# Side-chain swaps at a nanobody interface with cytidine deaminase

The nanobody covered an exposed strand edge, the turn leading into it and parts of the neighboring helices on the CMP/dCMP-type deaminase domain of Haemophilus influenzae cytidine deaminase. All structures and binding effects described here were predicted by computation, not measured.

Target sequence: DHQDDLINQAILAANQSHCPYSNSPHGIAILFKNGDMVTGRYAENAAFNPSLPALQTALNFAYLNDKKLSDIERIVMAEKALKLSHKTMAETLLSTLTSVELEYYSL

Starting nanobody: QVQLQESGGGLVQPGGSLRLSCAASGFTLSDYVMSWVRQAPGEGREWVSYISRSGSYTYYADSVKGRFTIARDNVKNTLYLLMDSLKSDDTAVYYCARMQILDAFIGRPTQPKVWGQGTQVTVSS

Modelled complex:
């Protein structure tokens, strides 16, 4: 149980990941300026390309709940990068959307 | 029934201080991440601060960092916001909130949001 509650939520989301092929779970927690959080978890497909990265699922759900990119305060990824890592892909995506930088917590 | 009740707002001169209180009923305050949010006239709600469940970790918006302190009293089941060096830009209705956590996989809150009614803070010379 991490003292930073946002990191703790990212860790919980990572631990709930479905990653039977890579065994490399990751989760995302987003903190908005009003104090709300949105979490996303990784869901891996055997073909890999159709896998659901945690960041995209969290961002899509945030959008559906009327959260704006401009209202993001912090974003944390927690990841155990055993066979692969989503860190660089997540950083690249975020750089096109917001000035908020990804905080990364290695499991 | 879960409720939050803010108090302690008022009129204060620039440079002054106030302590806002938020009494929680129907739930144990220390089991939740709690926050303060403010809304200035004609503006959207702006996050001010939050405090971890343990109380060991606090966050502050840049606009209030160094001037505001979030705290809790678990015996009284009460959240506080200690405001120092107040400026006219701090004029707003201040709300305490039990933070919402939305789980994108489940598609709904795992921790629903609870709001107080708000308390007015006015900083005017």
């Amino acid at each position: 149980d991490h003292q930073d509650d946002l990191i703790n939520q990212a860790i919980l989301a990572a631990n709930q990941s479905h990653c039977p092929y890579s065994n490399s779970p990751h989760g995302i927690a987003i903190l908005f300026k009003n104090g709300d959080m949105v979490t996303g978890r990784y869901a891996e497909n055997a073909a890999f390309n159709p896998s659901l990265p945690a960041l995209q699922t969290a961002l899509n759900f945030a959008y559906l709940n009327d959260k704006k990119l401009s209202d993001i305060e912090r974003i944390v990824m927690a990841e155990k990068a055993l066979k692969l890592s989503h860190k660089t892909m997540a950083e690249t995506l975020l750089s096109t959307l917001t000035s908020v930088e990804l905080e990364y917590y290695s499991l | 029934q879960v409720q939050l009740q803010e108090s302690g707002g008022g009129l204060v001169q620039p440079g002054g201080s106030l302590r806002l209180s938020c009494a929680a009923s129907g739930f144990t305050l220390s089991d939740y991440v709690m926050s303060w949010v403010r809304q200035a006239p004609g503006e959207g709600r702006e996050w001010v601060s939050y405090i971890s469940r343990s109380g060991s970790y606090t966050y502050y918006a840049d606009s209030v960092k160094g001037r505001f302190t979030i705290a809790r009293d678990n015996v009284k089941n009460t959240l506080y916001l200690l405001m120092d060096s107040l400026k006219s830009d701090d004029t707003a209705v201040y709300y305490c909130a039990r933070m919402q956590i939305l789980d994108a996989f489940i598609g709904r809150p795992t921790q629903p949001k609870v709001w107080g009614q708000g308390t007015q803070v006015t900083v005017s010379s």

Numbering is sequential along each chain and follows no antibody scheme. Initially, binder Q100, L102 and A104 in CDR3 paired their backbones with target M37 and T39, while CDR2 lay against the target's acidic N-terminal end. Each candidate was built from and compared with the current lead, the best design up to that point.

## CDR2 and the strand edge

R53N/Q100N replaced an arginine that formed salt bridges with target D1 and D5, and shortened a glutamine that rested on target D36 and paired with M37. The candidate ranked far lower than the starting design and was dropped. It could not be placed reliably on the target. Lost charge pairing may have contributed, but the swaps were not separated.

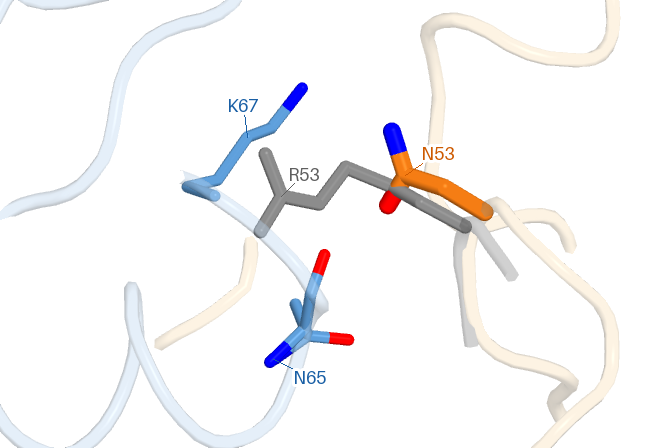
R53N near target N65 and K67, with the old binder overlaid on the new pose (old side chain gray, new orange, target residues blue). The close-ups each come from a single predicted structure, whose polar contacts are dashed; the discussion ignores those that don't recur across predictions.

In S52K/A104H, the original serine grazed target Q3 and D5, while the alanine paired with target T39 and lay against F61. By the model, this candidate was far less likely to bind, and the starting design remained the lead. No dependable pose emerged, possibly because histidine crowded the strand pairing.

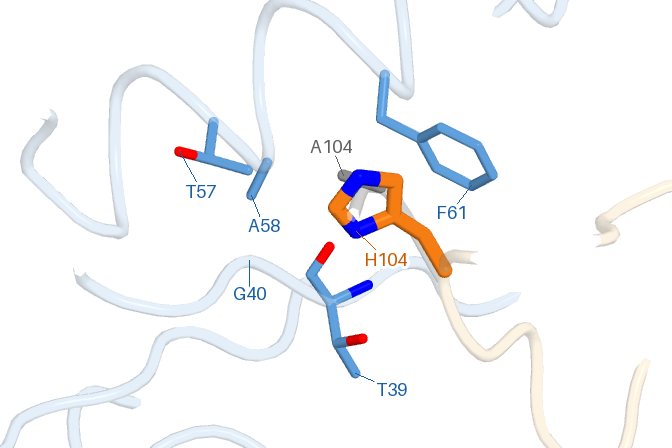
A104H with target T39, G40, T57, A58 and F61.

Y57R/I101V changed a tyrosine that contacted target Q3 and hydrogen-bonded to D4, and trimmed an isoleucine lying on target Q9 and M37. It ranked higher and became the current lead. In a shifted pose, binder R57 lay against target L64 and hydrogen-bonded to its backbone, while binder V101 stayed on target M37. Binder D31 and R53 gained hydrogen bonds to target N34 and D66, respectively. These polar contacts may have helped, although neither swap could be credited alone.

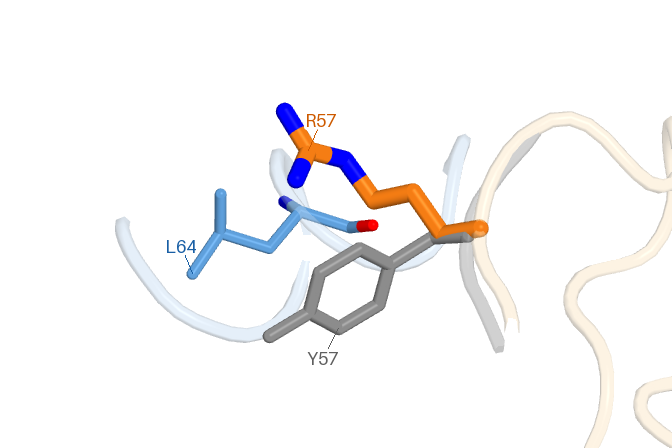
Y57R with target L64, the old binder overlaid on the new pose.

V33Q/Y50I altered two marginal contacts, the CDR1 valine's with target D36 and N65 and the CDR2 tyrosine's with target F61 and N65. The ranking was essentially unchanged, so the lead was kept. The pose moved, with the glutamine hydrogen-bonding to the backbone of target G35 and the isoleucine resting on that glycine. Lost bonds to target N34 and D66 may have offset these gains.

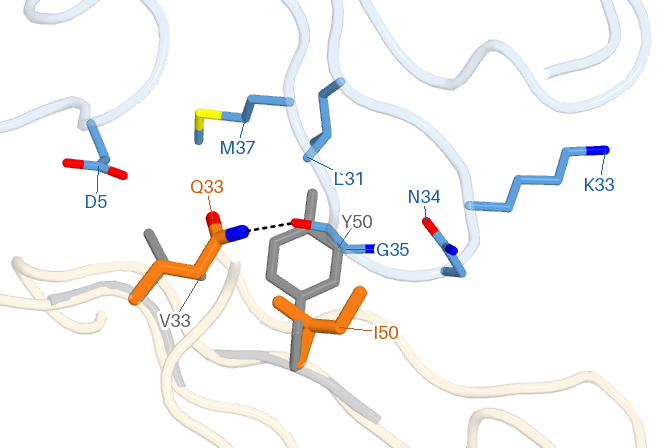
V33Q/Y50I with target D5, L31, K33, N34, G35 and M37, the old binder overlaid on the new pose.

## CDR3 and the neighboring helices

I106T/Q111E replaced an isoleucine that brushed target R41 and a glutamine hydrogen-bonded to target Q9. The pair was predicted to destabilize the complex and was discarded. In the shifted pose, the threonine still only brushed target R41, and the glutamate had no stable partner. Trading a hydrogen bond for an unpaired charge was a plausible cost.

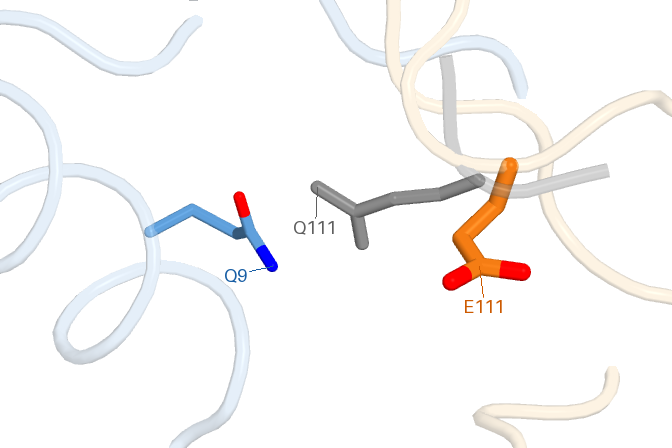
Q111E with target Q9.

R57F/L102M removed the arginine bonded to target L64 and changed the leucine that paired with the strand while nestling against target V38, F61 and N65. The candidate was expected to be a much weaker binder and was rejected. Its placement was uncertain. Phenylalanine's side chain cannot donate a hydrogen bond, and flexible methionine may have fitted less well than branched leucine.

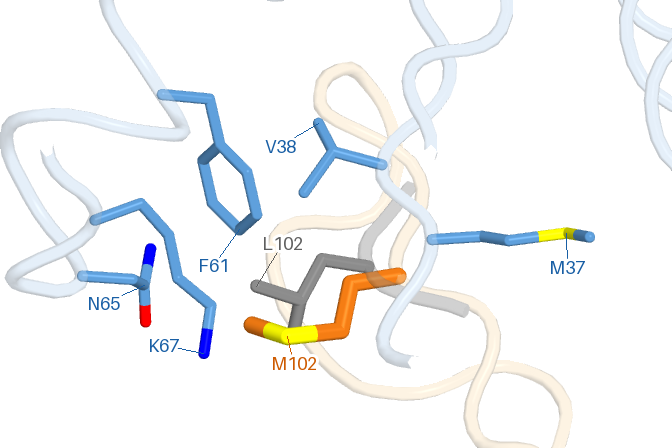
L102M with target M37, V38, F61, N65 and K67.

The single swap G107W put a large ring on a residue that had only skimmed target F61. It ranked far lower, leaving the lead in place. No reliable pose was found, and the loop may have needed glycine's small size or backbone freedom.

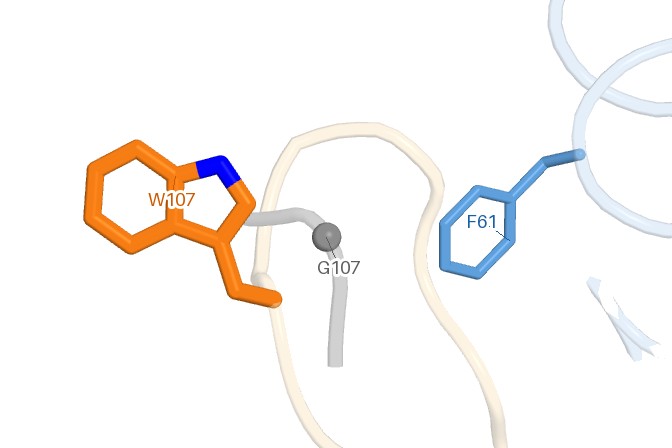
G107W with target F61.

## The CDR2 loop

R57L exchanged the arginine that contacted target L64 and its backbone for a nonpolar residue. The model rated it less likely to bind, so arginine stayed. The binder shifted, bringing the leucine against target D4 and losing the bond from binder R53 to target D66. A polar side chain probably suited these surroundings better.

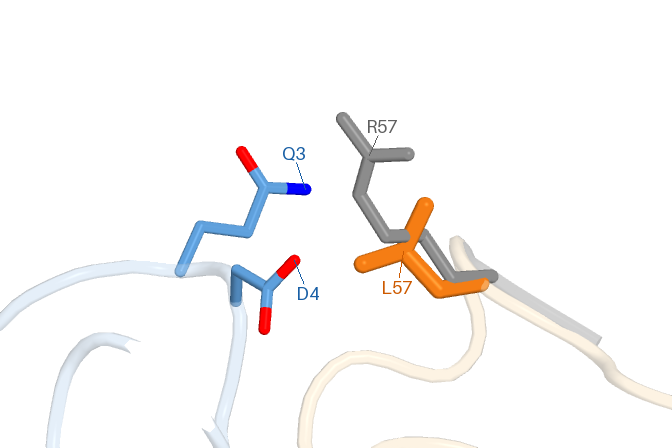
R57L with target Q3 and D4, the old binder overlaid on the new pose.

S52K/S54Y enlarged two serines that both hydrogen-bonded to target D66 in the current lead. The swaps were predicted to destabilize the complex greatly and were not kept. The pose was unresolved. Both candidates containing S52K fared badly, suggesting that lysine fitted poorly there, but it was never tested alone.

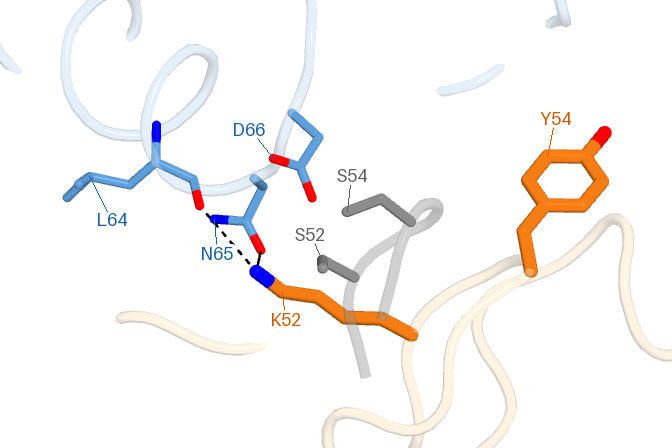
S52K/S54Y with target L64, N65 and D66.

## The strand and its flanking loops

F105W enlarged the CDR3 ring that lay against target R41. This candidate was expected to be a stronger binder and became the current lead. Tryptophan kept that contact and also reached target A43, so its broader ring probably helped by covering more surface.

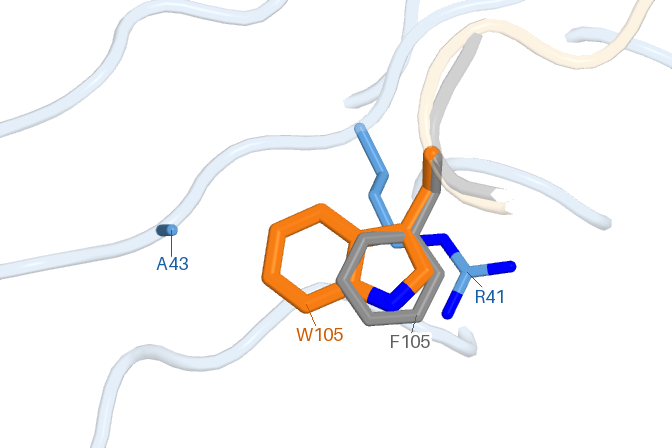
F105W with target R41 and A43.

Q100V/V101R changed a glutamine bonded to the backbones of target G35 and M37, and a valine resting on target Q9 and M37. It ranked far lower and was set aside. No trustworthy pose was available. Possible causes were the loss of a polar side chain at binder position 100 and a long, charged one intruding at 101.

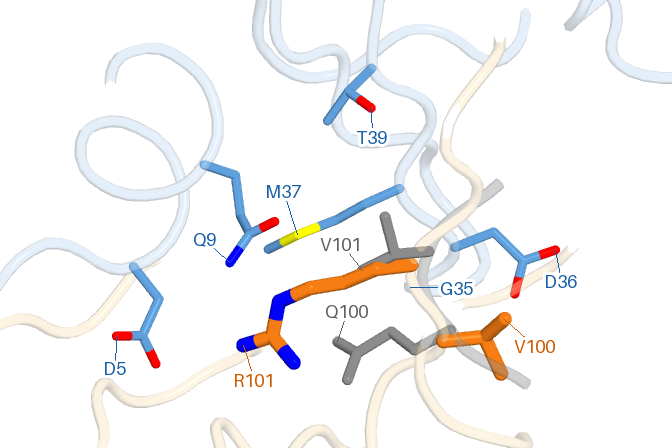
Q100V/V101R with target D5, Q9, G35, D36, M37 and T39.

V33N/S56N replaced a valine in light contact with target D36 and K67, and a serine hydrogen-bonded to target D66. Binding was less likely by the model, and the lead held. In a shifted pose, binder N33 bonded to the backbone of target G35, while binder N56 only grazed target Q3. The loss of CDR2's bonds to target D66 may have outweighed the gains.

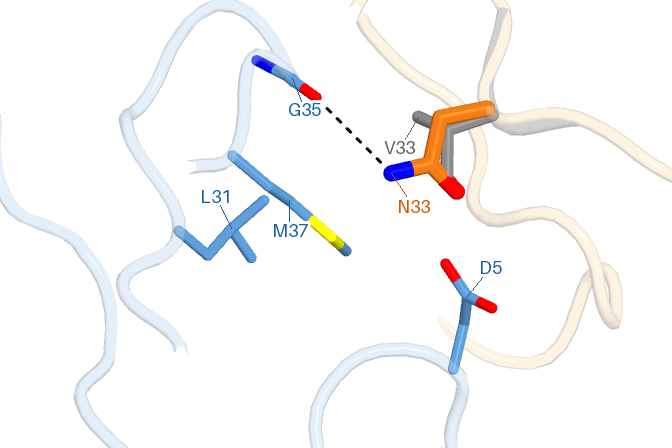
V33N with target D5, L31, G35 and M37, the old binder overlaid on the new pose.

Y50T/W105D removed two aromatic rings, a tyrosine hydrogen-bonded to target N65 and the tryptophan covering target R41 and A43. The candidate ranked about level with the lead and was not adopted. As the pose shifted, the threonine bonded to the backbone of target N34, and the aspartate formed a salt bridge with target R41 and a hydrogen bond to its backbone. Charge pairing may have substituted for aromatic packing.

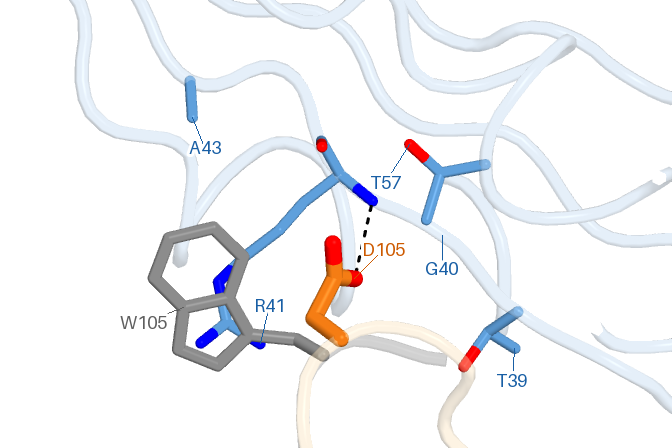
W105D with target T39, G40, R41, A43 and T57.

I106D/G107L altered residues that lightly touched target R41 and F61, respectively. A much weaker binder was expected, and neither swap was retained. Contacts could not be assigned with confidence. As with G107W, the result was consistent with a need for glycine, although the aspartate may also have hurt.

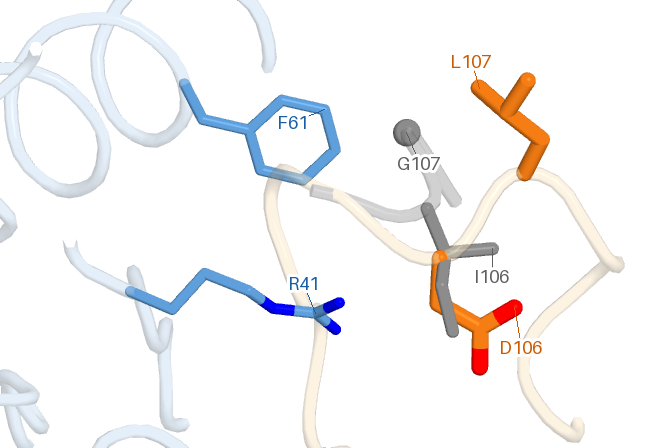
I106D/G107L with target R41 and F61.

## Charged residues around the strand

K113R changed a CDR3 lysine that had no persistent target contact in the current lead. Predicted stability was about the same, and lysine was kept. The arginine formed a salt bridge with target D5, a contact that did not by itself explain the flat result.

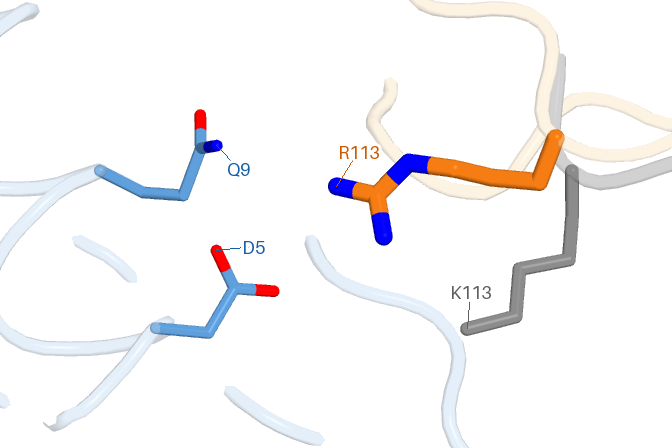
K113R with target D5 and Q9.

M99R/Q100E introduced opposite charges in place of a methionine that grazed target D36 and the glutamine bonded to target G35 and M37. The pair was predicted to stabilize the complex greatly, and this candidate became the current lead. Binder R99 formed a salt bridge with target D36, lay on G35 and bonded to the backbone of N34. Binder E100 kept the pairing with target M37 and formed a salt bridge with K67, despite lying near the like-charged D36. The pose shifted, trading CDR2's bonds to target D66 for contacts that included framework W47 against target K33 and N34. Matching the target's opposite charges probably drove the gain, though neither swap was isolated.

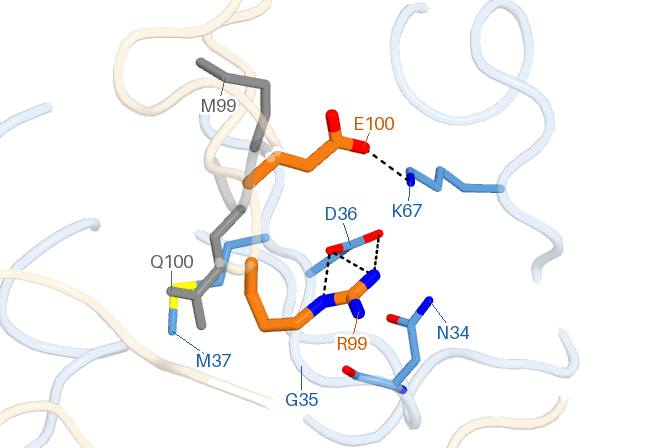
M99R/Q100E with target N34, G35, D36, M37 and K67.

R57E reversed the charge of an arginine that now formed a salt bridge with target D4 while lying near target R74. The ranking hardly moved, and arginine was retained. The glutamate made no lasting contact. In this pose, arginine's attraction to target D4 may have been largely cancelled by repulsion from target R74.

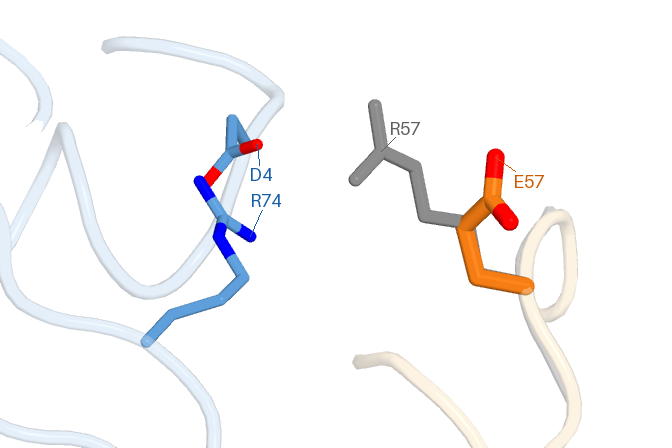
R57E with target D4 and R74.

## What the target favors

The best design carried Y57R/M99R/Q100E/I101V/F105W. It ranked far higher than the starting nanobody, and its interface was predicted with confidence.

Final nanobody: QVQLQESGGGLVQPGGSLRLSCAASGFTLSDYVMSWVRQAPGEGREWVSYISRSGSRTYYADSVKGRFTIARDNVKNTLYLLMDSLKSDDTAVYYCARREVLDAWIGRPTQPKVWGQGTQVTVSS

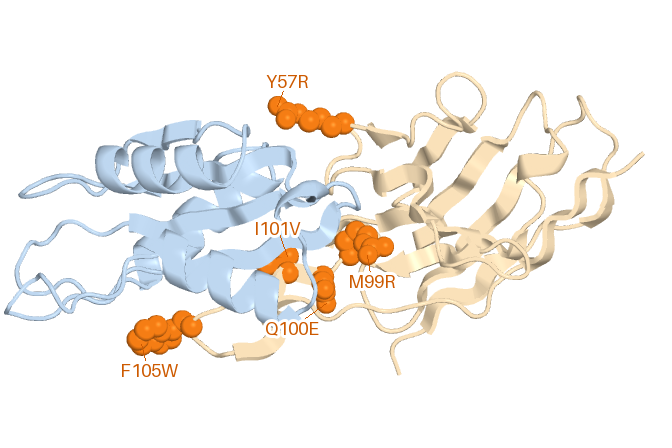
The final complex, with the target pale blue, the binder pale orange and side chains that differ from the start as orange spheres.

The predictions favored a CDR3 whose backbone, at positions 100, 102 and 104, paired with target M37 and T39. Along this stretch, the preferred design had compact nonpolar side chains: V101 against target Q9 and M37, L102 against target V38, F61 and N65, and A104 against target F61. At one end, binder R99 and E100 together complemented target D36 and K67. At the other, binder D103 formed a salt bridge with target R41, and binder W105 covered target R41, A43 and L52. Aspartate was a comparable alternative at 105 when combined with Y50T.

The predictions disfavored replacing binder G107, as well as candidates with bulkier residues at binder positions 52, 54, 101 or 104, although those four were enlarged only in paired swaps. At binder position 57, arginine outranked leucine in an earlier lead, but the sign of the charge mattered little in the final one. New salt bridges accompanied a large gain beside the paired strand, whereas the one from binder position 113 to target D5 brought no clear benefit.